The target is a secreted protein from Actinomycetes, possibly a single domain of it: MRKVTRLRRLGLVSAAVALGLATTPVAAYADGYDTPRSATVDGAGSTYAAGKAAAEQRARAAVLAVGHDCTPGQYDTFLTYMSPGGGTWVFRSTHQAMCVD

The starting binder is a nanobody: DVQLVESGGGLVQPGGSLRLSCAASGDISSMALLGWYRQAPGKQRELVATIDSKGRTNYADSVKGRFTISRDNAKNTVYLQMNSLRPEDTAVYYCNAVRLDRYGNPSKYWGQGTLVTVSS

The two are predicted to dock like this:
Amino acid sequence: MRKVTRLRRLGLVSAAVALGLATTPVAAYADGYDTPRSATVDGAGSTYAAGKAAAEQRARAAVLAVGHDCTPGQYDTFLTYMSPGGGTWVFRSTHQAMCVD
Amino acid sequence: DVQLVESGGGLVQPGGSLRLSCAASGDISSMALLGWYRQAPGKQRELVATIDSKGRTNYADSVKGRFTISRDNAKNTVYLQMNSLRPEDTAVYYCNAVRLDRYGNPSKYWGQGTLVTVSS
């Protein structure tokens, strides 16, 4: 079941994009992907882009530390702080995904 | 270019309150981040508070619960309400704005500062 769900997940991601519909992607992951997980984590980088990426990567890692097999999910990421010299850019990212536990 | 001008600084007793204003020469509604920083004599400039375009805020631990950042997009003005002031809040307070261009490159704007002195 788990291997079939993973293959269906990969194929369903392609099918969801092809159909252009938002109504089925959650249902397509319903087999085993029943546990919602979320993490809010700060991340920083030496540039705006690097800080944003770091926060999102750390938030994904936090979700995956508990639920190792999760949908791609979504991110809400925003700038919280810039160091006065502009050398450090800090973001907060909330990642949400549906996981198999 | 956007110009930022702070006002509202002054001398106040410990436990008192002040409200700082930062007037912008341009539209602040699209700024990725607006904020207040401060610099005490002999120290580096430090974060006080930030507010983003959706109203989400962030505060330094030393001011959390005492200071409130807010914005009025119609007036192109950012505010810092400072309550329960302490001598360690004595500093020059600077307004800051971050704008992103269409390629995601940031531009930074600073005001000239307003002095806050908290002394008995």

Numbering runs sequentially along each chain and follows no antibody scheme. All structures and effects on binding here are computed, not measured, and may be mistaken.

The site lies mostly on target strands, at Asp76, Phe78 through Met82, Trp89 and Arg92, with Tyr48 from a helix and Pro84 from a loop. In the starting model, the binder's CDR1 covers the target around Leu79, CDR2 reaches Asp76 and Phe78, and CDR3 faces Tyr48, Met82 and Trp89. Binder Tyr37 and Thr50 hydrogen bond to the target backbone. This design is the first lead.

## Mutant 1: position 31

Phenylalanine goes in place of Met31, a CDR1 residue with no lasting target contact. The predicted effect is neutral. The ring finds no partner either, which probably explains the result, although binder Val98 picks up target Leu79. The lead keeps methionine.

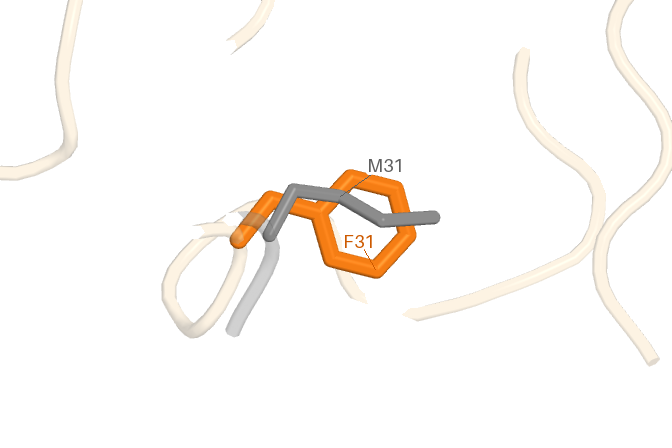
Phenylalanine in place of Met31, with the old side chain gray and the new one orange; target residues, blue in other close-ups, are too distant to appear. These views use one predicted model apiece and draw its polar contacts as dashes; the text goes by what most predictions agree on, which may be fewer bonds.

## Mutant 2: position 106

This mutant has valine in place of Pro106, which rests against target Tyr48 and Trp89 from CDR3. It is expected to make little difference and is set aside. Valine touches the same rings, suggesting that either small nonpolar residue serves.

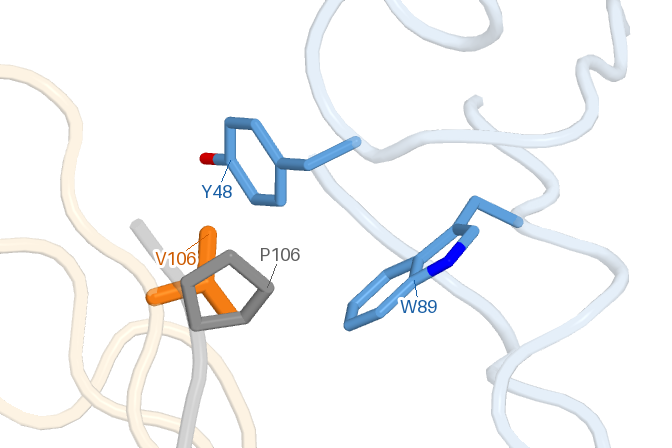
Valine in place of Pro106, beside target Tyr48 and Trp89.

## Mutant 3: position 56

Arg56 in CDR2 forms a salt bridge with target Asp76 and lies against target Phe78. With methionine in its place, the predicted effect is strongly negative. No reliable bound arrangement emerges. Methionine is long but uncharged, so leaving the aspartate without its partner is a likely cause.

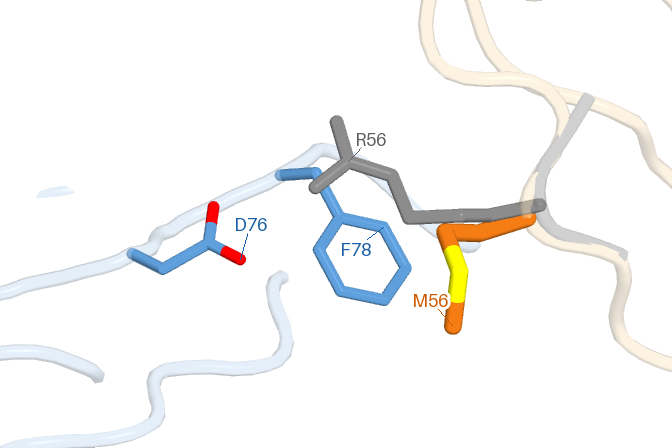
Methionine in place of Arg56, overlaid on the lead's pose near target Asp76 and Phe78.

## Mutant 4: position 100

The mutation is phenylalanine in place of Leu100, a CDR3 residue touching target Tyr48. It is expected to hurt badly, and the binder's placement becomes uncertain. A rigid ring may not fit where leucine does, but there are no dependable contacts to confirm this.

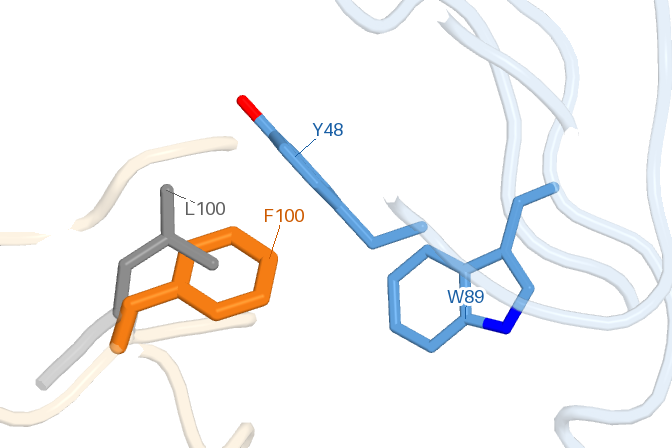
Phenylalanine in place of Leu100, with target Tyr48 and Trp89.

## Mutant 5: positions 33 and 98

Tyrosine in place of Leu33 comes together with tryptophan in place of Val98. In the current lead, the CDR1 leucine covers target Leu79, Thr80 and Tyr81, and the CDR3 valine meets target Trp89. The pair has a large negative predicted effect and yields no convincing complex. Both side chains grow, so crowding is plausible, though neither can be blamed alone.

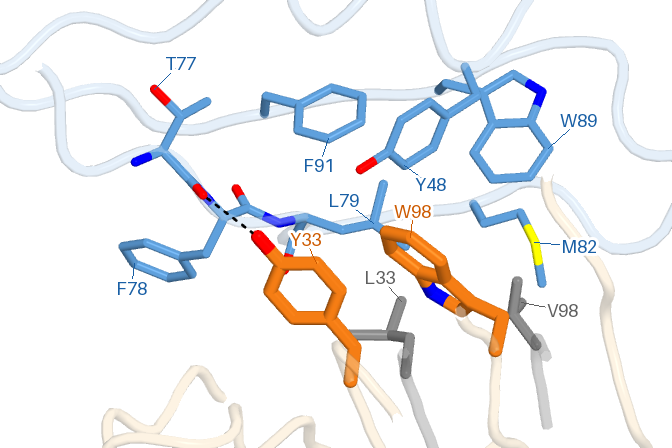
Tyrosine in place of Leu33 and tryptophan in place of Val98, among target residues including Phe78, Leu79, Met82 and Trp89.

## Mutant 6: position 56

Asparagine goes in place of Arg56, the binder's partner for target Asp76 and Phe78. The predicted effect is negative. Asparagine still touches Phe78 but loses the salt bridge, and binder Lys54 pairs with Asp76 instead. That partial replacement may be why the loss is milder than with methionine.

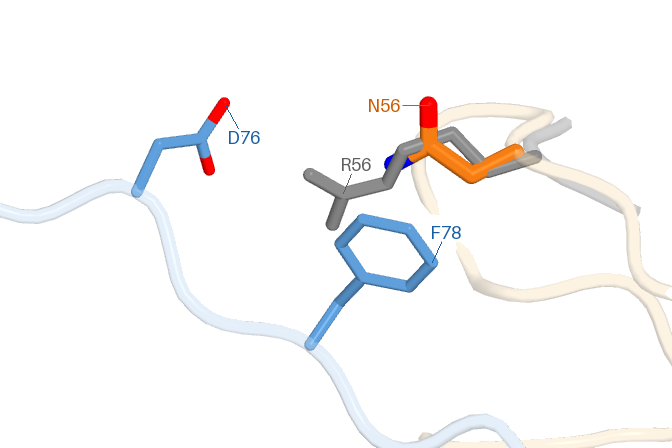
Asparagine in place of Arg56, near target Asp76 and Phe78.

## Mutant 7: positions 96 and 98

CDR3 receives leucine in place of Asn96, which only grazes target Met82, and isoleucine in place of Val98, which touches target Trp89. Together they are expected to help, and this mutant becomes the current lead.

Leu96 now sits against target Met82, while Ile98 spans target Leu79, Met82 and Trp89. Fuller burial of this hydrophobic patch probably accounts for the gain, but the share of each mutation is unknown.

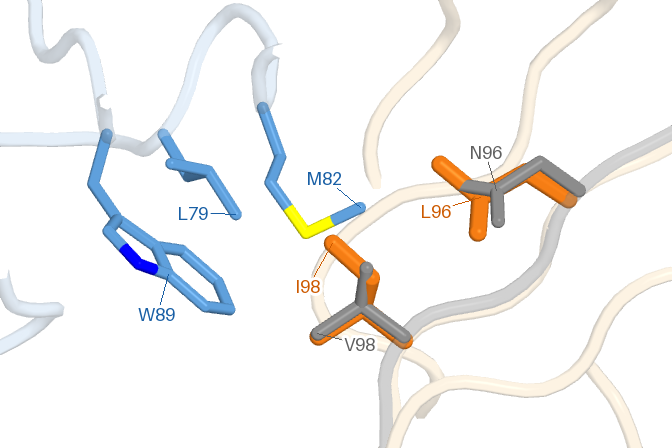
Leucine in place of Asn96 and isoleucine in place of Val98, with target Leu79, Met82 and Trp89.

## Mutant 8: position 98

This mutant carries aspartate in place of Ile98, the binder residue over target Leu79, Met82 and Trp89. Predicted binding suffers greatly, and the model gives no trustworthy placement. A carboxylate here would probably shed its water without finding a compensating polar partner.

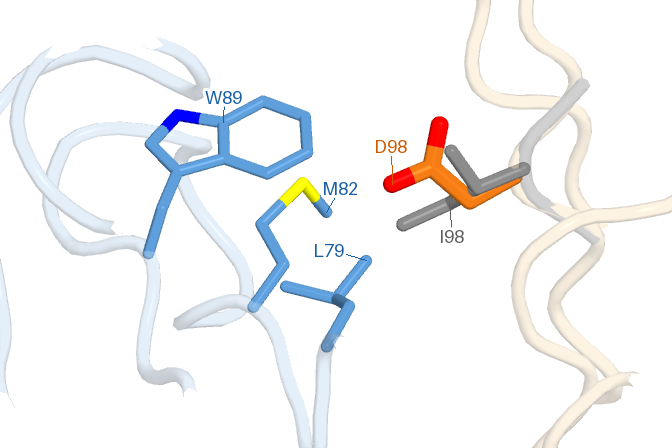
Aspartate in place of Ile98, overlaid on the lead's pose by target Leu79, Met82 and Trp89.

## Mutant 9: position 108

Lys108 in CDR3 lies along target Met82 and Trp89. With alanine in its place, the predicted effect is positive, and the mutation joins the current lead. Alanine retains only the Met82 contact, so the contacts do not explain the gain. Removing a flexible, charged side chain from beside a nonpolar patch may outweigh the lost packing.

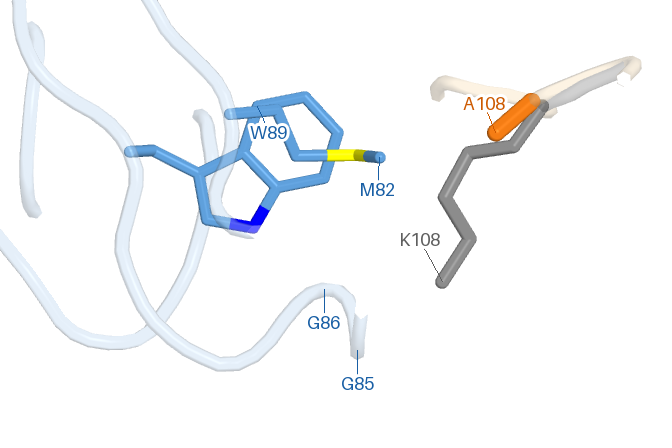
Alanine in place of Lys108, with target Met82, Gly85, Gly86 and Trp89.

## Mutant 10: position 33

The mutation is lysine in place of Leu33, which in the current lead touches target Leu79 and Thr80. It is expected to hurt severely. The complex is no longer modelled with confidence, perhaps because a charge is forced against a stretch of strand that leucine had covered.

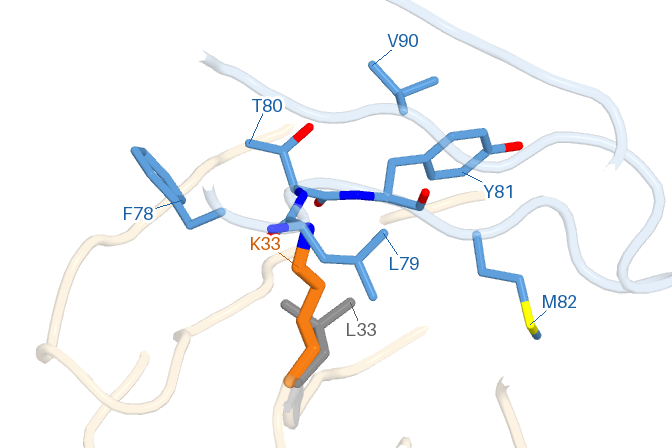
Lysine in place of Leu33, overlaid on the lead's pose by target Phe78 through Met82 and Val90.

## Mutant 11: position 54

Arginine goes in place of Lys54, a CDR2 residue that just brushes target Asp76. Predicted binding is essentially unchanged, so lysine stays. Arginine does form a salt bridge with Asp76, but this may add little when binder Arg56 already supplies one.

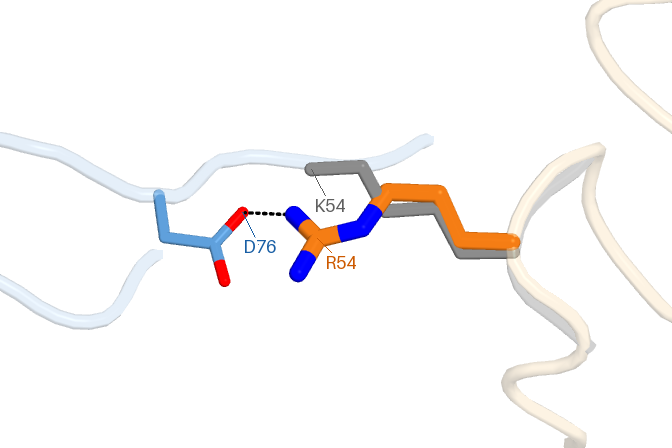
Arginine in place of Lys54, beside target Asp76.

## Mutant 12: position 56

Here the binder has leucine in place of Arg56, which pairs with target Asp76 and leans on target Phe78. The predicted effect is sharply negative, with no dependable bound structure. Taken with methionine and asparagine, this suggests that the position needs arginine's charge and reach, and that nonpolar bulk is no substitute.

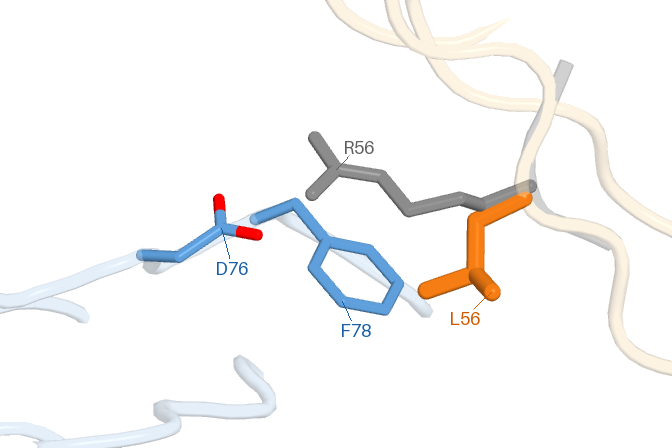
Leucine in place of Arg56, overlaid on the lead's pose near target Asp76 and Phe78.

## Mutant 13: position 58

Asn58 in CDR2 touches target Thr80 and hydrogen bonds to its backbone. Tyrosine in its place is expected to help, and is carried into the current lead.

The hydrogen bond goes, but the ring reaches across target Thr80, Tyr81 and Arg92. Binder Thr50 gains contact with target Tyr81 as binder Tyr37 loses it, and binder Ile98 slips off target Leu79. The broader aromatic packing seems to repay these losses.

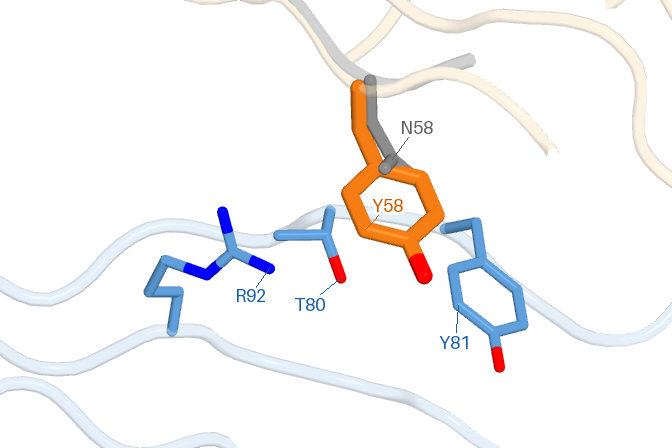
Tyrosine in place of Asn58, with target Thr80, Tyr81 and Arg92.

## Mutant 14: position 33

This mutant has isoleucine in place of Leu33, now in contact with target Leu79, Thr80 and Tyr81. The predicted effect is negative and large. Isoleucine holds only Leu79. Binder Thr50 loses its packing against target Thr80 and Tyr81, and binder Tyr58 also leaves Tyr81, though binder Tyr37 regains it.

Branching nearer the backbone apparently unsettles the neighbours. With tyrosine and lysine also appearing in poor mutants, leucine's particular shape looks important.

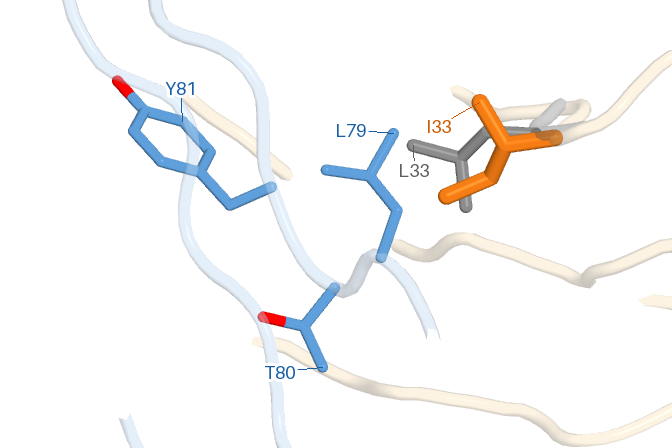
Isoleucine in place of Leu33, against target Leu79, Thr80 and Tyr81.

## Mutant 15: position 58

Phenylalanine goes in place of Tyr58, which lies across target Thr80, Tyr81 and Arg92. It is expected neither to help nor to hurt, and tyrosine remains. The ring keeps Thr80 and Tyr81 but misses Arg92, while binder Thr50 stops packing against target Thr80. The advantage over asparagine therefore seems to come from the ring more than the hydroxyl.

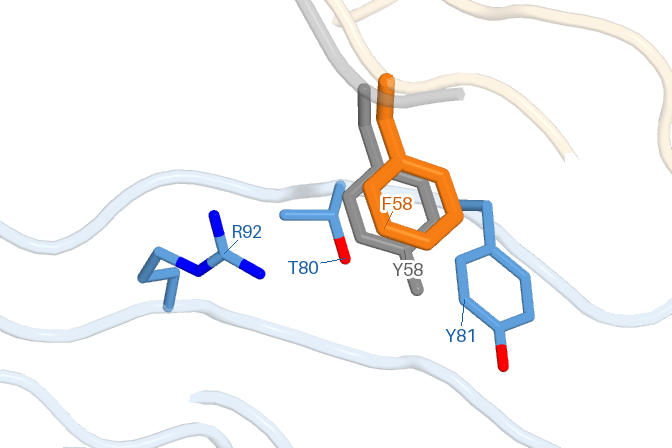
Phenylalanine in place of Tyr58, with target Thr80, Tyr81 and Arg92.

## Mutant 16: position 103

The mutation is aspartate in place of Tyr103, a CDR3 residue without a consistent target partner. The predicted effect is negligible, and the lead is unchanged. Aspartate also stays clear of the target, probably leaving its charge in water. Binder Tyr58 loses target Arg92, again hinting that this contact is dispensable.

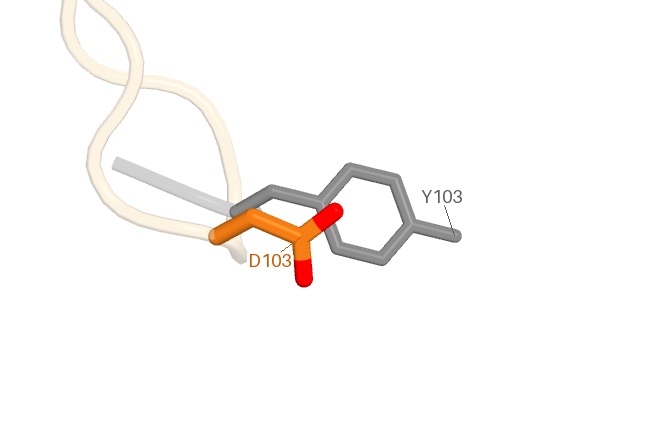
Aspartate in place of Tyr103, with no target residue near enough to draw.

## Mutant 17: positions 52 and 96

Alanine in place of Asp52 is paired with phenylalanine in place of Leu96. The CDR2 aspartate skims target Phe78, and the CDR3 leucine rests on target Met82. The combination is expected to hurt greatly, leaving the binder without a well-defined position. The ring might crowd Met82, or the aspartate might support CDR2, but the effects cannot be separated.

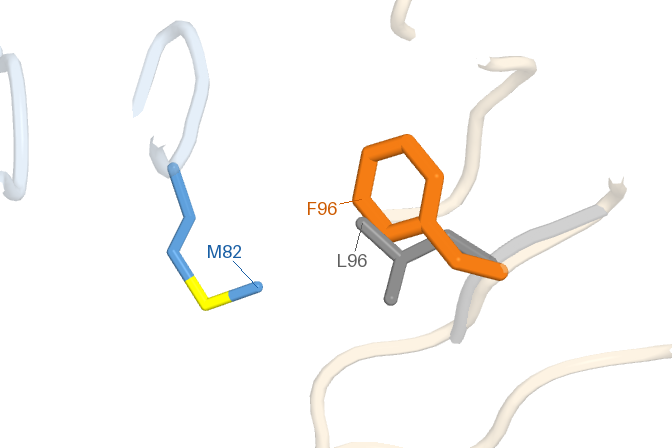
Phenylalanine in place of Leu96, overlaid on the lead's pose beside target Met82.

## The final lead

The best design overall is mutant 13: DVQLVESGGGLVQPGGSLRLSCAASGDISSMALLGWYRQAPGKQRELVATIDSKGRTYYADSVKGRFTISRDNAKNTVYLQMNSLRPEDTAVYYCLAIRLDRYGNPSAYWGQGTLVTVSS

It carries leucine in place of Asn96, isoleucine in place of Val98, alanine in place of Lys108 and tyrosine in place of Asn58. Its predicted binding is far better than the starting design's, and its interface is modelled with confidence.

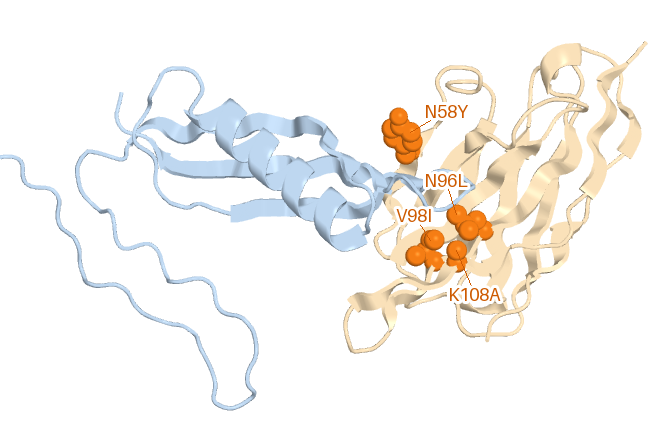
The final complex, with the target pale blue, the binder pale orange and the side chains that differ from the start as orange spheres.

## What the target wants

The predictions favor nonpolar side chains of modest size over target Met82 and Trp89: binder Leu96 with Ile98, and a small alanine at 108. Against target Tyr48 they favor leucine at binder position 100 and accept proline or valine at 106.

Along the target strand, they favor leucine at binder position 33, an aromatic ring at 58 over target Thr80 and Tyr81, and arginine at 56 for target Asp76. The final model also retains hydrogen bonds from binder Tyr37 and Thr50 to the backbone of target Met82 and Thr80. From the binder's framework, Leu47 meets target Tyr81, while Tyr37, Arg45 and Trp110 meet target Pro84.

The predictions argue against an uncharged residue at binder position 56, aspartate at 98, lysine or even isoleucine at 33, and phenylalanine at 100. Large rings at 33, 96 and 98 are suspect, though tried only in double mutants. The mutations tried at 31, 54 and 103 offer no predicted gain.